An arginine stands beside a small patch of leucines on the helical surface of the target, a DUF1492 domain-containing protein. Its charged tip and long aliphatic stem offer a partner two kinds of chemistry. The partner here is an antibody Fv.

Target sequence: MTLTEISRYFHLNETIQKNREALKFLRERAEPAAPSLNGMPHASGVKDSTGRLAVEIADMDARITYLEEQAEQERDKAVAFCATIQDARLYLIFRLRFVRCLTWAEVADLLGDYYTEEGVCRMAYNYLAKTEKEKPTAQSA

Starting design: VH: QVQLVQSGAEVKKPGASVKVSCKAFGYIFIDYDIHWVRQAPGQGLEWVGWIDPLVGLTRYAQKFQGRVTMTRDTSISTAYMELSRLRSDDTAVYYCAREKSGSKSGLDSWGQGTMVTVSS VL: DIQMTQSPSSVSASVGDRVTIACQASQYIYRYLNWYQQRPGKAPQLLIYKASRLQSGVPSRFSGSGSGTDFTLTINSLQPEDFATYYCQQSEGKSYTFGGGTKLEIK

Co-folded model of the target and the binder:
């Protein structure tokens, strides 16, 4: 298990969040406009953009659904790898980072003052490097 | 076999506190969040909050902020919910239920419920 | 908080009927909606999670659909054990919330 592989769930969640923010923006533009003191949504009033917004919203929703399905598969892989970790401290770090998808700063804060962001990141990286070196070889015959 | 076993029924006076326990069997306790859900007689389900037993992180419904405390003891695979300053409208069955942590995949196992009666 | 509106509040039906129960969220919850069955005097049981996924051990006559704000639970060919109360519940928000319930009664 490489750092890139175990991080896939974390990065998929970042991408999903970006797409959710984009979808929120599109849905707000598609809402019926009302006068406001600070200006009007869709000030031109005569644009034929409603059909294009509906297509964009449907496309974005489908993309989010696809990404979430991929994320579930990657979560399962991350959980399975975490189950192989025997050291309790490393198990906690890996669960927090790669299954709970916390930032390294958040992981360090939860573990207490004895831990730093750089330190927990290095612990995880060093463990992954060691396990790759010791990885069981598939049948060599 | 997955099982959540709760403590027995309680009768309390207004102003008192109650602490309900939920002991987990048949799975790795720290891999699941524990949610607490209550149901007043003849009423629907109401979410009270949850605890992540790995680090003790909690979240409570706004209605219960300041009155509820959720804790756990991982050495005996047990979660606790304490509700203080009880009122008659806290009379309900209190359930614990588990959810795979971080999955948002539903409350897939429930305790048998604990009846808490608050009466003068 | 995300409010969940369930309809109808009750429905009468016969064994063998097809029943549909609706649930509407006050905010966009993507597919993060779950369905529970509660028999009288029993704890709720998970039926459907993430809008359309059947929980292990749940009969295939149960199905869920929907995304965003509008969701449905469908029970095909009702059986005697299906007469119970059904709840939807959203898991998108920081606080979970349940619908008001739908009581399914024998006609």
């Amino acid at each position: 298990m490489t750092l890139t592989e175990i991080s896939r769930y974390f990065h998929l969640n970042e991408t999903i969040q970006k797409n959710r923010e984009a979808l929120k923006f599109l849905r707000e533009r598609a809402e019926p406009a009302a006068p406001s003191l600070n200006g009007m949504p869709h000030a031109s009033g005569v644009k034929d953009s409603t059909g294009r917004l509906a297509v964009e919203i449907a496309d974005m929703d489908a993309r989010i659904t696809y990404l979430e399905e991929q994320a579930e598969q990657e979560r399962d892989k991350a959980v399975a790898f975490c189950a192989t970790i025997q050291d309790a401290r490393l198990y906690l770090i890996f669960r927090l980072r790669f299954v709970r998808c916390l930032t390294w700063a958040e992981v360090a804060d939860l573990l207490g003052d004895y831990y730093t962001e750089e330190g927990v990141c290095r612990m995880a990286y060093n463990y992954l490097a060691k396990t790759e070196k010791e990885k069981p070889t598939a049948q060599s015959a | 076999q997955v099982q959540l076993v709760q403590s027995g029924a309680e009768v309390k006076k207004p102003g008192a506190s109650v602490k309900v326990s939920c002991k987990a069997f048949g799975y790795i306790f720290i891999d699941y969040d524990i949610h607490w859900v209550r149901q007043a007689p003849g009423q629907g389900l109401e979410w009270v909050g949850w605890i992540d037993p790995l680090v003790g992180l909690t979240r409570y419904a706004q209605k219960f902020q300041g009155r509820v405390t959720m804790t756990r003891d991982t050495s005996i695979s047990t979660a606790y919910m304490e509700l203080s300053r009880l009122r008659s409208d806290d009379t309900a069955v209190y359930y614990c239920a588990r959810e795979k942590s971080g999955s948002k995949s539903g409350l897939d196992s429930w305790g048998q419920g604990t009846m808490v009666t608050v009466s003068s | 908080d995300i409010q969940m509106t369930q309809s109808p509040s009750s429905v009468s039906a016969s064994v063998g009927d097809r029943v549909t129960i609706a649930c509407q969220a006050s905010q966009y919850i993507y597919r993060y909606l779950n369905w529970y069955q509660q028999r009288p005097g029993k704890a709720p049981q998970l039926l459907i999670y993430k809008a359309s996924r059947l929980q292990s051990g749940v009969p295939s006559r149960f199905s869920g659909s929907g995304s965003g704000t509008d969701f449905t639970l469908t029970i095909n060919s009702l059986q005697p054990e299906d007469f119970a109360t059904y709840y939807c519940q959203q898991s998108e928000g920081k606080s979970y919330t349940f619908g008001g319930g739908t009581k399914l009664e024998i006609k």

The prefixes H: and L: mark the antibody's heavy and light chains, and target residues have no prefix. Numbering is sequential along each chain. All structures and binding changes come from a computational model, not from laboratory measurement.

At the start, that arginine, Arg100, pairs with H:Asp52, and the heavy chain also meets Arg75, Tyr91, Leu92, Arg95 and Leu96. The light chain spans a stretch bearing Arg20, Leu23 and Arg27 and an acidic one running from Asp61 to Glu72. Each design is made from, and compared with, the best so far, called the parent.

## Design 1: H:Asp31 and L:Tyr28

This design has methionine in place of H:Asp31 and glutamine in place of L:Tyr28. The aspartate, in CDR-H1, hydrogen-bonds to Tyr91 and forms a salt bridge with Arg95. The tyrosine, in CDR-L1, lies against Leu23 and Arg27 and hydrogen-bonds to Asp61.

The pair is predicted to be strongly deleterious, and the model cannot place the antibody reliably. Losing the charge, the ring or both could be responsible.

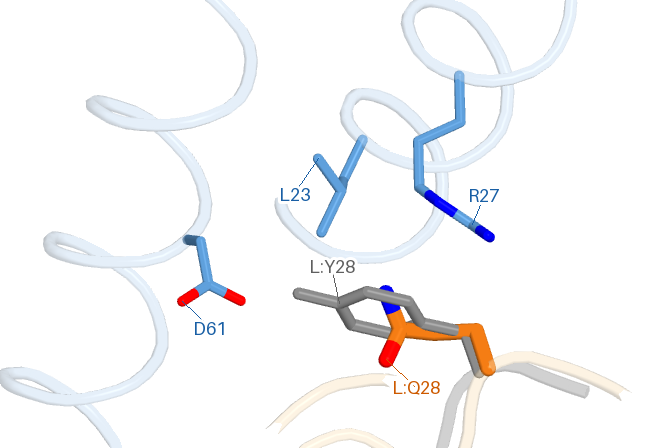
Glutamine (orange) in place of L:Tyr28 (gray), laid onto the parent's pose, with target residues Leu23, Arg27 and Asp61 in blue. Each close-up shows one of several predicted models, with close polar atoms joined by dashes; some don't hold up in repeat predictions, and the text doesn't count them.

## Design 2: L:Tyr28

Histidine in place of L:Tyr28 puts a smaller ring where the phenol meets Leu23, Arg27 and Asp61.

The design is predicted to bind worse. Histidine rests on Arg27 and hydrogen-bonds to it, but the Leu23 and Asp61 contacts are gone, probably because it lacks the reach.

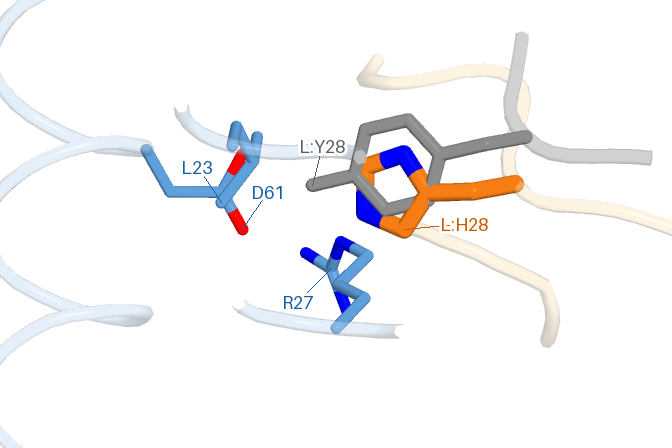
Histidine in place of L:Tyr28, with Leu23, Arg27 and Asp61.

## Design 3: H:Lys104 and L:Tyr32

Arginine in place of H:Lys104 accompanies lysine in place of L:Tyr32. The original lysine, in CDR-H3, sits near the similarly charged Arg20, while the CDR-L1 tyrosine touches Glu68 and hydrogen-bonds to it.

By the model, this design is less likely to bind. H:Arg104 finds no lasting partner. L:Lys32 forms a salt bridge with Glu68, but L:Arg31 loses its own, and the new charge lies near Arg20. One ion pair may simply replace another amid repulsion, though the two substitutions cannot be judged separately.

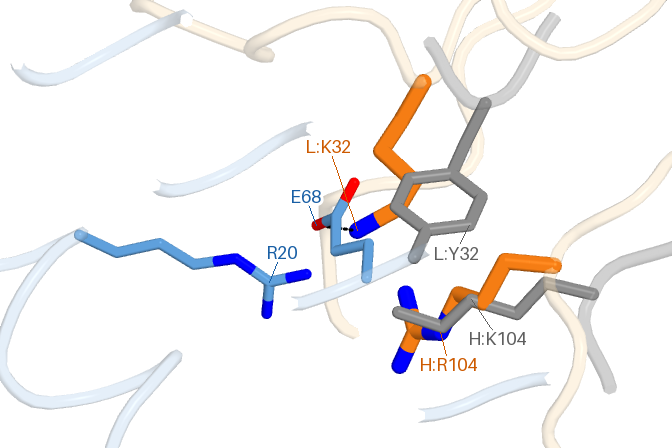
Lysine in place of L:Tyr32 and arginine in place of H:Lys104, with Arg20 and Glu68.

## Design 4: L:Tyr30

Valine in place of L:Tyr30 removes a CDR-L1 ring that lies against Arg20 and Ile64.

The substitution is predicted to be harmful. Valine touches both residues, but L:Tyr28 loses its hydrogen bond to Asp61 and L:Arg31 its salt bridge with Glu68. In this parent, the smaller side chain may let the loop settle less favorably, a cost that new heavy-chain contacts apparently do not repay.

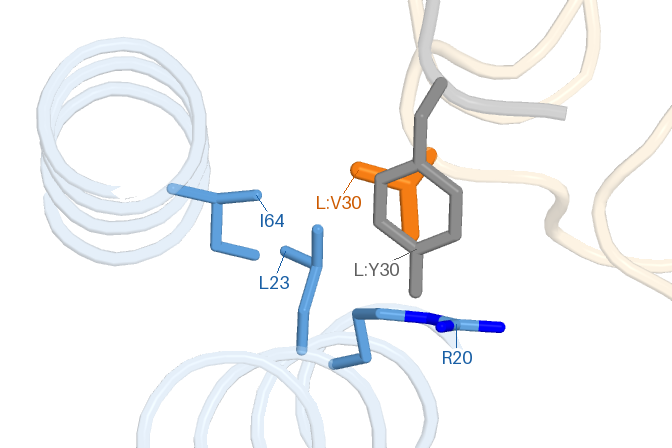
Valine in place of L:Tyr30, with Arg20, Leu23 and Ile64.

## Design 5: H:Ser101

Here CDR-H3 carries lysine in place of H:Ser101. The serine hydrogen-bonds to Arg100 and has a backbone hydrogen bond with Arg75.

The change is predicted to be neutral, and the parent stays. Lysine keeps the backbone bond and lies along Arg100. Added packing, including that of H:Trp50 against Arg100, may offset the repulsion between like charges.

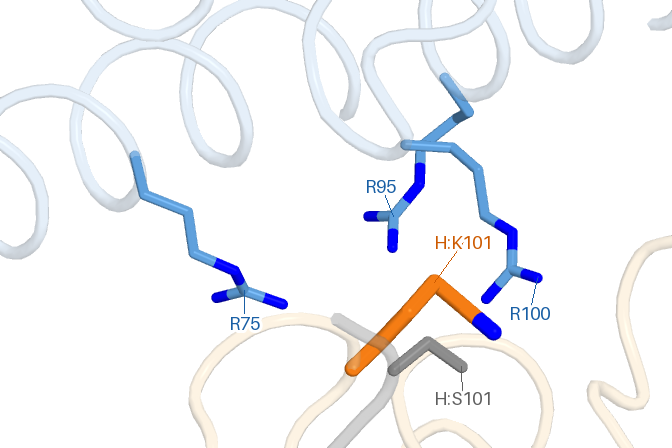
Lysine in place of H:Ser101, with Arg75, Arg95 and Arg100.

## Design 6: H:Leu54

Arginine in place of H:Leu54 alters the CDR-H2 residue that rests against Leu92.

This antibody is predicted to bind far worse, and no dependable complex emerges. A likely reason is that a hydrophobic contact gives way to a long cation in the neighborhood of Arg95 and Arg100.

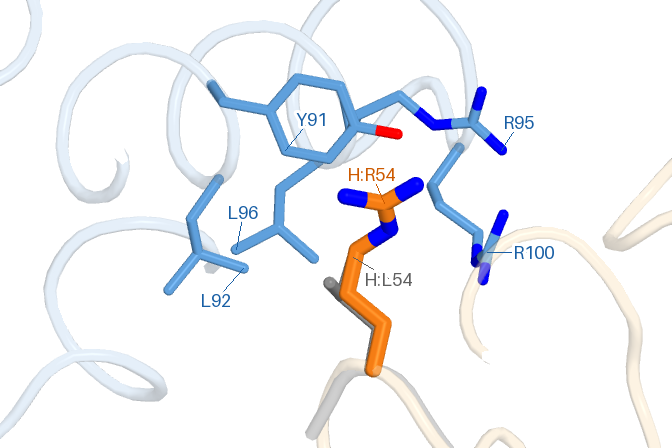
Arginine in place of H:Leu54, laid onto the parent's pose, with Tyr91, Leu92, Arg95, Leu96 and Arg100.

## Design 7: L:Tyr30

Isoleucine in place of L:Tyr30 exchanges the ring beside Arg20 and Ile64 for a branched aliphatic group.

Predicted binding is worse. Isoleucine touches Leu23 instead of the tyrosine's partners, L:Arg31 parts from Glu68, and L:Glu92 gains a salt bridge with Lys24. Its shape seems a poor substitute for the ring in this parent.

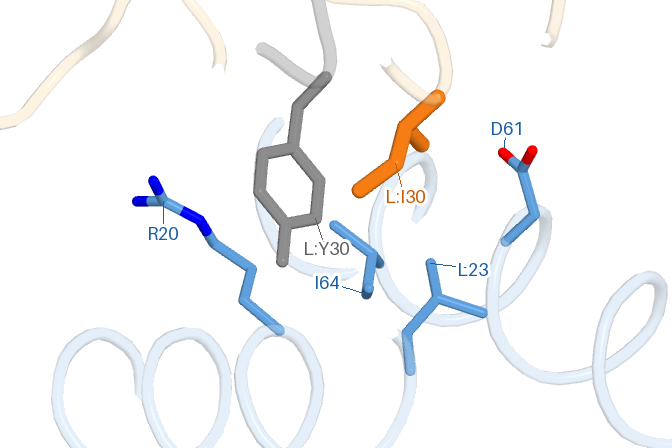
Isoleucine in place of L:Tyr30, with Arg20, Leu23, Asp61 and Ile64.

## Design 8: L:Tyr30

Phenylalanine in place of L:Tyr30 takes only the hydroxyl from the side chain that meets Arg20 and Ile64.

This is predicted to be harmless, though it is not carried forward. The ring keeps both partners and adds Leu23, so the hydroxyl appears dispensable. The Asp61 and Glu68 bonds lost in design 4 are lost here too, so their loss alone does not explain that result.

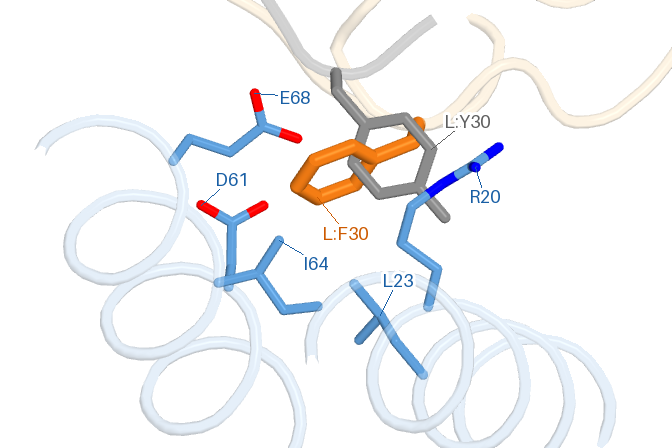
Phenylalanine in place of L:Tyr30, with Arg20, Leu23, Asp61, Ile64 and Glu68.

## Design 9: L:Tyr28

With threonine in place of L:Tyr28, a short hydroxyl-bearing side chain occupies the position that contacts Leu23, Arg27 and Asp61.

The model makes this design much less likely to bind and gives no trustworthy arrangement to inspect. Threonine presumably has neither the reach nor the charge to engage these residues.

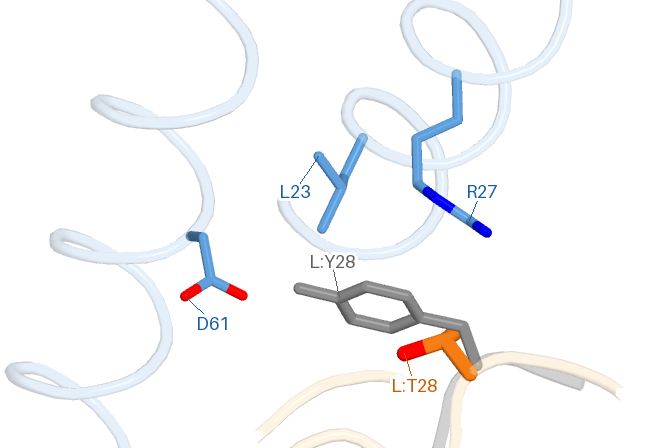
Threonine in place of L:Tyr28, laid onto the parent's pose, with Leu23, Arg27 and Asp61.

## Design 10: H:Asp33 and H:Ser103

The substitutions are phenylalanine in place of H:Asp33, in CDR-H1, and alanine in place of H:Ser103, in CDR-H3. The old residues only graze Arg100 and Arg75, respectively.

Together they are predicted to be neutral, and neither is kept. Phenylalanine just brushes Arg100, alanine has no consistent contact, and L:Arg31 switches from Glu68 to Asp61. Both positions seem peripheral in this parent.

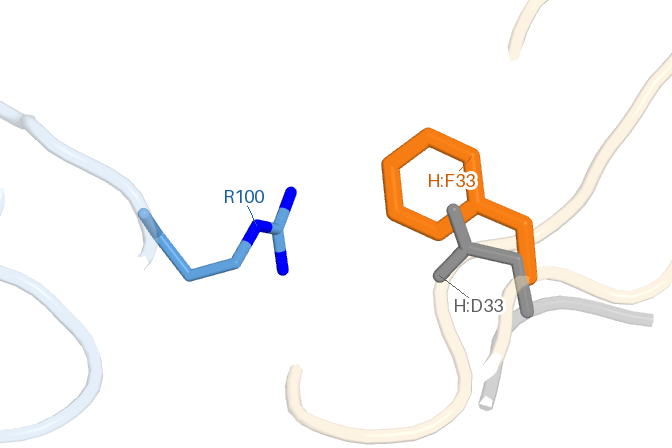
Phenylalanine in place of H:Asp33, with Arg100.

## Design 11: H:Ile30 and H:Asp52

Threonine in place of H:Ile30 comes with tyrosine in place of H:Asp52. The CDR-H1 isoleucine leans on Tyr91, and the CDR-H2 aspartate forms a salt bridge with Arg100.

The combination is predicted to be beneficial and becomes the parent. Threonine only skims Tyr91 and Arg95, whereas tyrosine lies against Leu96 and Arg100. H:Asp33 now pairs with Arg100 and H:Leu54 reaches Arg95, although L:Arg31 and L:Lys50 lose their salt bridges with Glu68 and Glu72. Covering the arginine with a ring while another aspartate meets its charge is a plausible gain, but neither substitution is tested alone.

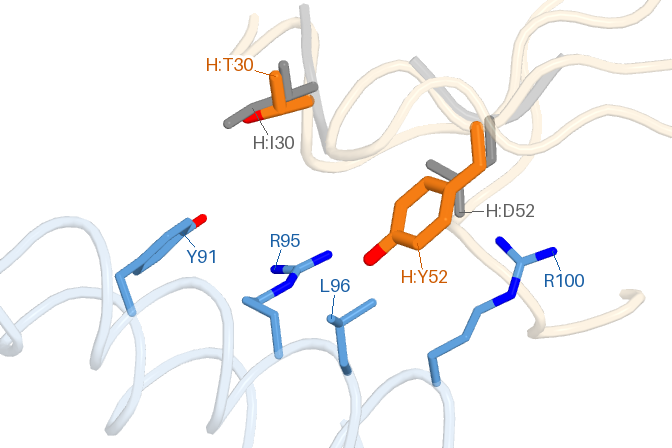
Tyrosine in place of H:Asp52 and threonine in place of H:Ile30, with Tyr91, Arg95, Leu96 and Arg100.

## Design 12: L:Glu92

Serine in place of L:Glu92 changes the CDR-L3 residue that forms a salt bridge with Arg20.

The substitution is predicted to be deleterious. Serine makes no persistent contact, and across the interface H:Asp31 loses its hydrogen bond to Tyr91. The glutamate's length and charge probably help anchor the light chain.

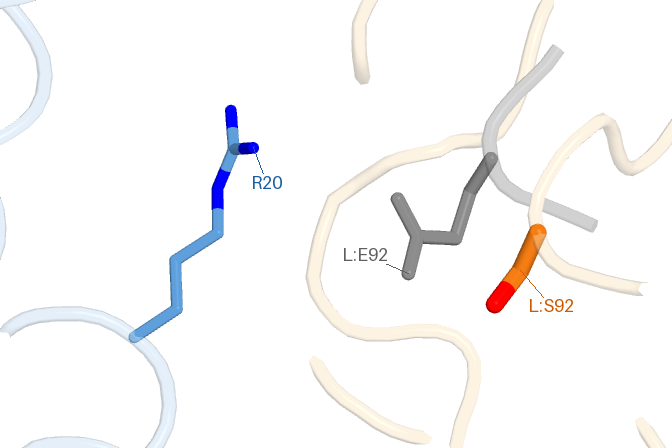
Serine in place of L:Glu92, with Arg20.

## Design 13: H:Asp33 and H:Leu54

This design combines leucine in place of H:Asp33 with tryptophan in place of H:Leu54. In the parent, the aspartate pairs with Arg100, and H:Leu54 touches Leu92 and Arg95.

The result is predicted to bind much worse, with no credible placement on the target. Arg100 may miss its countercharge, the indole may be too bulky, or both.

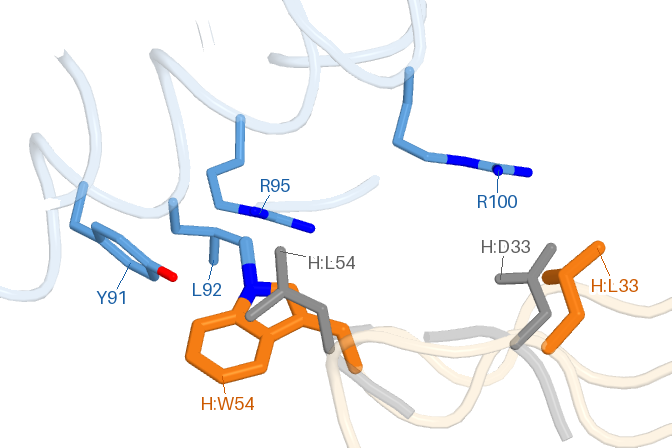
Tryptophan in place of H:Leu54 and leucine in place of H:Asp33, with Tyr91, Leu92, Arg95 and Arg100.

## Design 14: H:Ser101

Aspartate in place of H:Ser101 puts an acid where serine hydrogen-bonds to Arg100 and, through the backbone, to Arg75.

This substitution is predicted to be helpful and joins the parent. Aspartate retains the backbone bond, rests against Arg100, and forms salt bridges with Arg75 and Arg95. Since lysine was merely tolerated in the earlier parent, charge complementarity with this arginine cluster is the likely source of the gain.

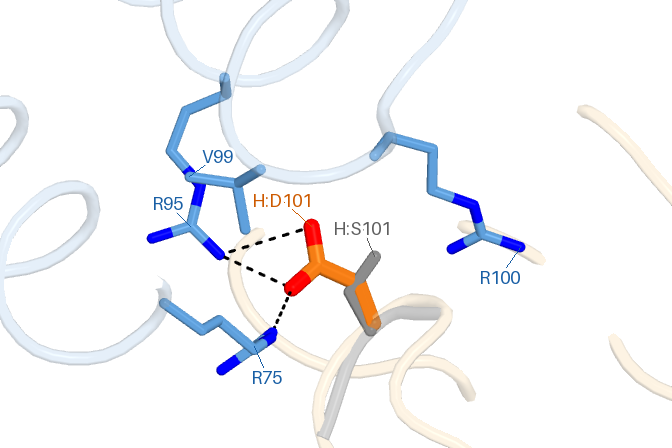
Aspartate in place of H:Ser101, with Arg75, Arg95, Val99 and Arg100.

## Design 15: L:Tyr28

Glutamate in place of L:Tyr28 replaces the ring that still touches Leu23 and Arg27 and hydrogen-bonds to Asp61.

The design is predicted to bind about as well as the parent, which is retained. Glutamate lies along Arg27 and forms a salt bridge with it, and L:Ser67 adds a hydrogen bond there. Charge pairing may compensate for the ring as histidine and threonine could not, although those were tried in a different parent.

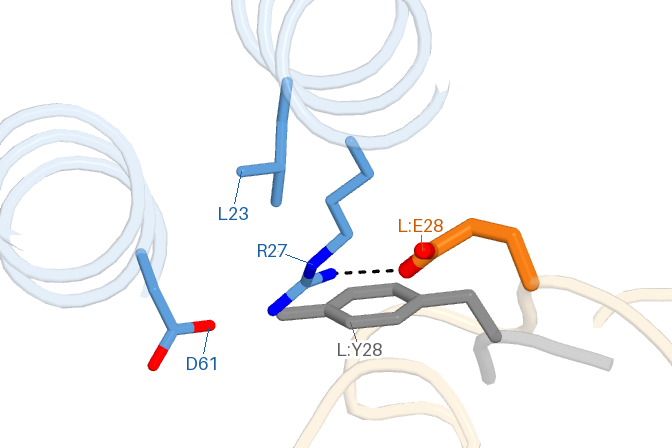
Glutamate in place of L:Tyr28, with Leu23, Arg27 and Asp61.

## Design 16: H:Leu54 and H:Ser103

Phenylalanine in place of H:Leu54 is paired with glutamate in place of H:Ser103. The leucine contacts Leu92 and Arg95, and the serine now rests on Arg75.

Binding is less likely, by the model. Phenylalanine keeps the leucine's partners and adds Tyr91, while glutamate pairs with Arg75 but comes close to Asp76. Repulsion between the acids or crowding by the ring could outweigh the new contacts.

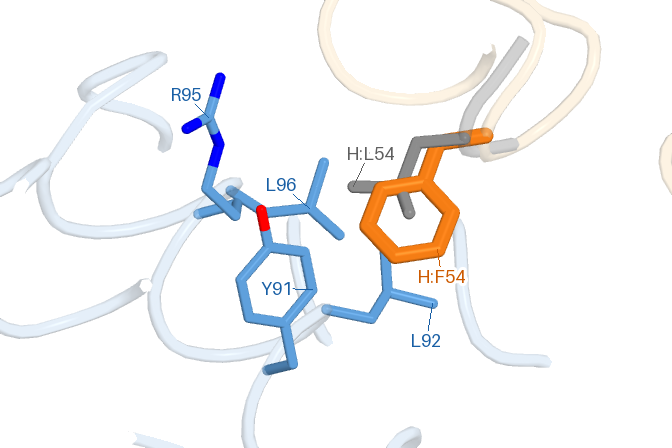
Phenylalanine in place of H:Leu54, with Tyr91, Leu92, Arg95 and Leu96.

## Design 17: L:Tyr30

Valine in place of L:Tyr30 is made in the current parent, where the ring lies against Arg20, Leu23 and Ile64.

The design is predicted to bind better and is kept. Valine holds those contacts and adds Lys24. L:Tyr28 leaves Leu23 and Asp61 to hydrogen-bond with Glu31, H:Lys104 is no longer near Arg20, and H:Leu54 reaches Tyr91. The same substitution is predicted to be harmful in design 4, so the intervening heavy-chain changes presumably let the antibody settle differently around the smaller residue.

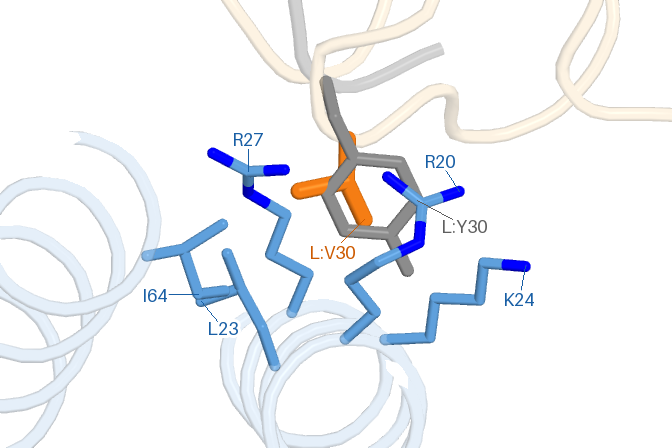
Valine in place of L:Tyr30, with Arg20, Leu23, Lys24, Arg27 and Ile64.

## The resulting antibody

Design 17 is the best overall, carrying H:Thr30, H:Tyr52, H:Asp101 and L:Val30. It is predicted to bind far better than the start, with a confidently modelled interface.

Final design: VH: QVQLVQSGAEVKKPGASVKVSCKAFGYIFTDYDIHWVRQAPGQGLEWVGWIYPLVGLTRYAQKFQGRVTMTRDTSISTAYMELSRLRSDDTAVYYCAREKDGSKSGLDSWGQGTMVTVSS VL: DIQMTQSPSSVSASVGDRVTIACQASQYIVRYLNWYQQRPGKAPQLLIYKASRLQSGVPSRFSGSGSGTDFTLTINSLQPEDFATYYCQQSEGKSYTFGGGTKLEIK

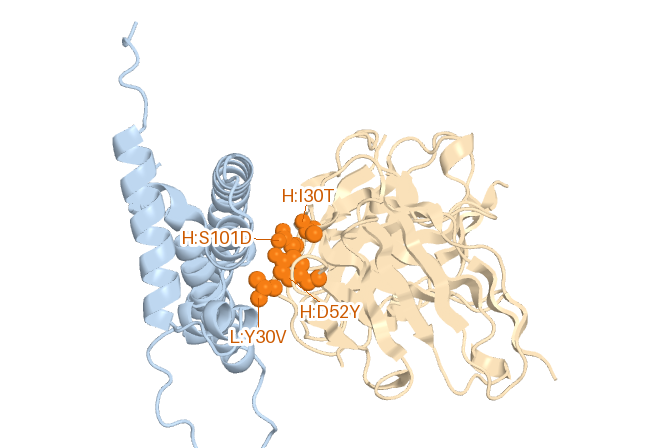
The whole final complex, with the target pale blue, the antibody pale orange and side chains that differ from the start as orange spheres.

## What the target asks of a binder

Around Arg75, Arg95 and Arg100, the predictions favor carboxylates combined with nonpolar packing. H:Asp31, H:Asp33 and H:Asp101 supply the charge, while H:Tyr52, H:Leu54 and H:Val55 cover the patch at Leu92 and Leu96. Leucine is preferred at H:54, where arginine is predicted to be very harmful and both designs with aromatics fare worse, though each has a second substitution.

On the light chain, the predictions favor an acid at L:92 for Arg20, and tyrosine or glutamate at L:28 for Arg27, rather than histidine or threonine. L:Arg31, L:Tyr32, L:Lys50 and L:Arg53 offer cations and hydrogen bonds to the acidic stretch, but added positive charge near Arg20 calls for caution, as does an acid near Asp76. The preference at L:30 depends on context: an aromatic ring with the starting heavy chain, and compact valine once the heavy-chain substitutions are in place.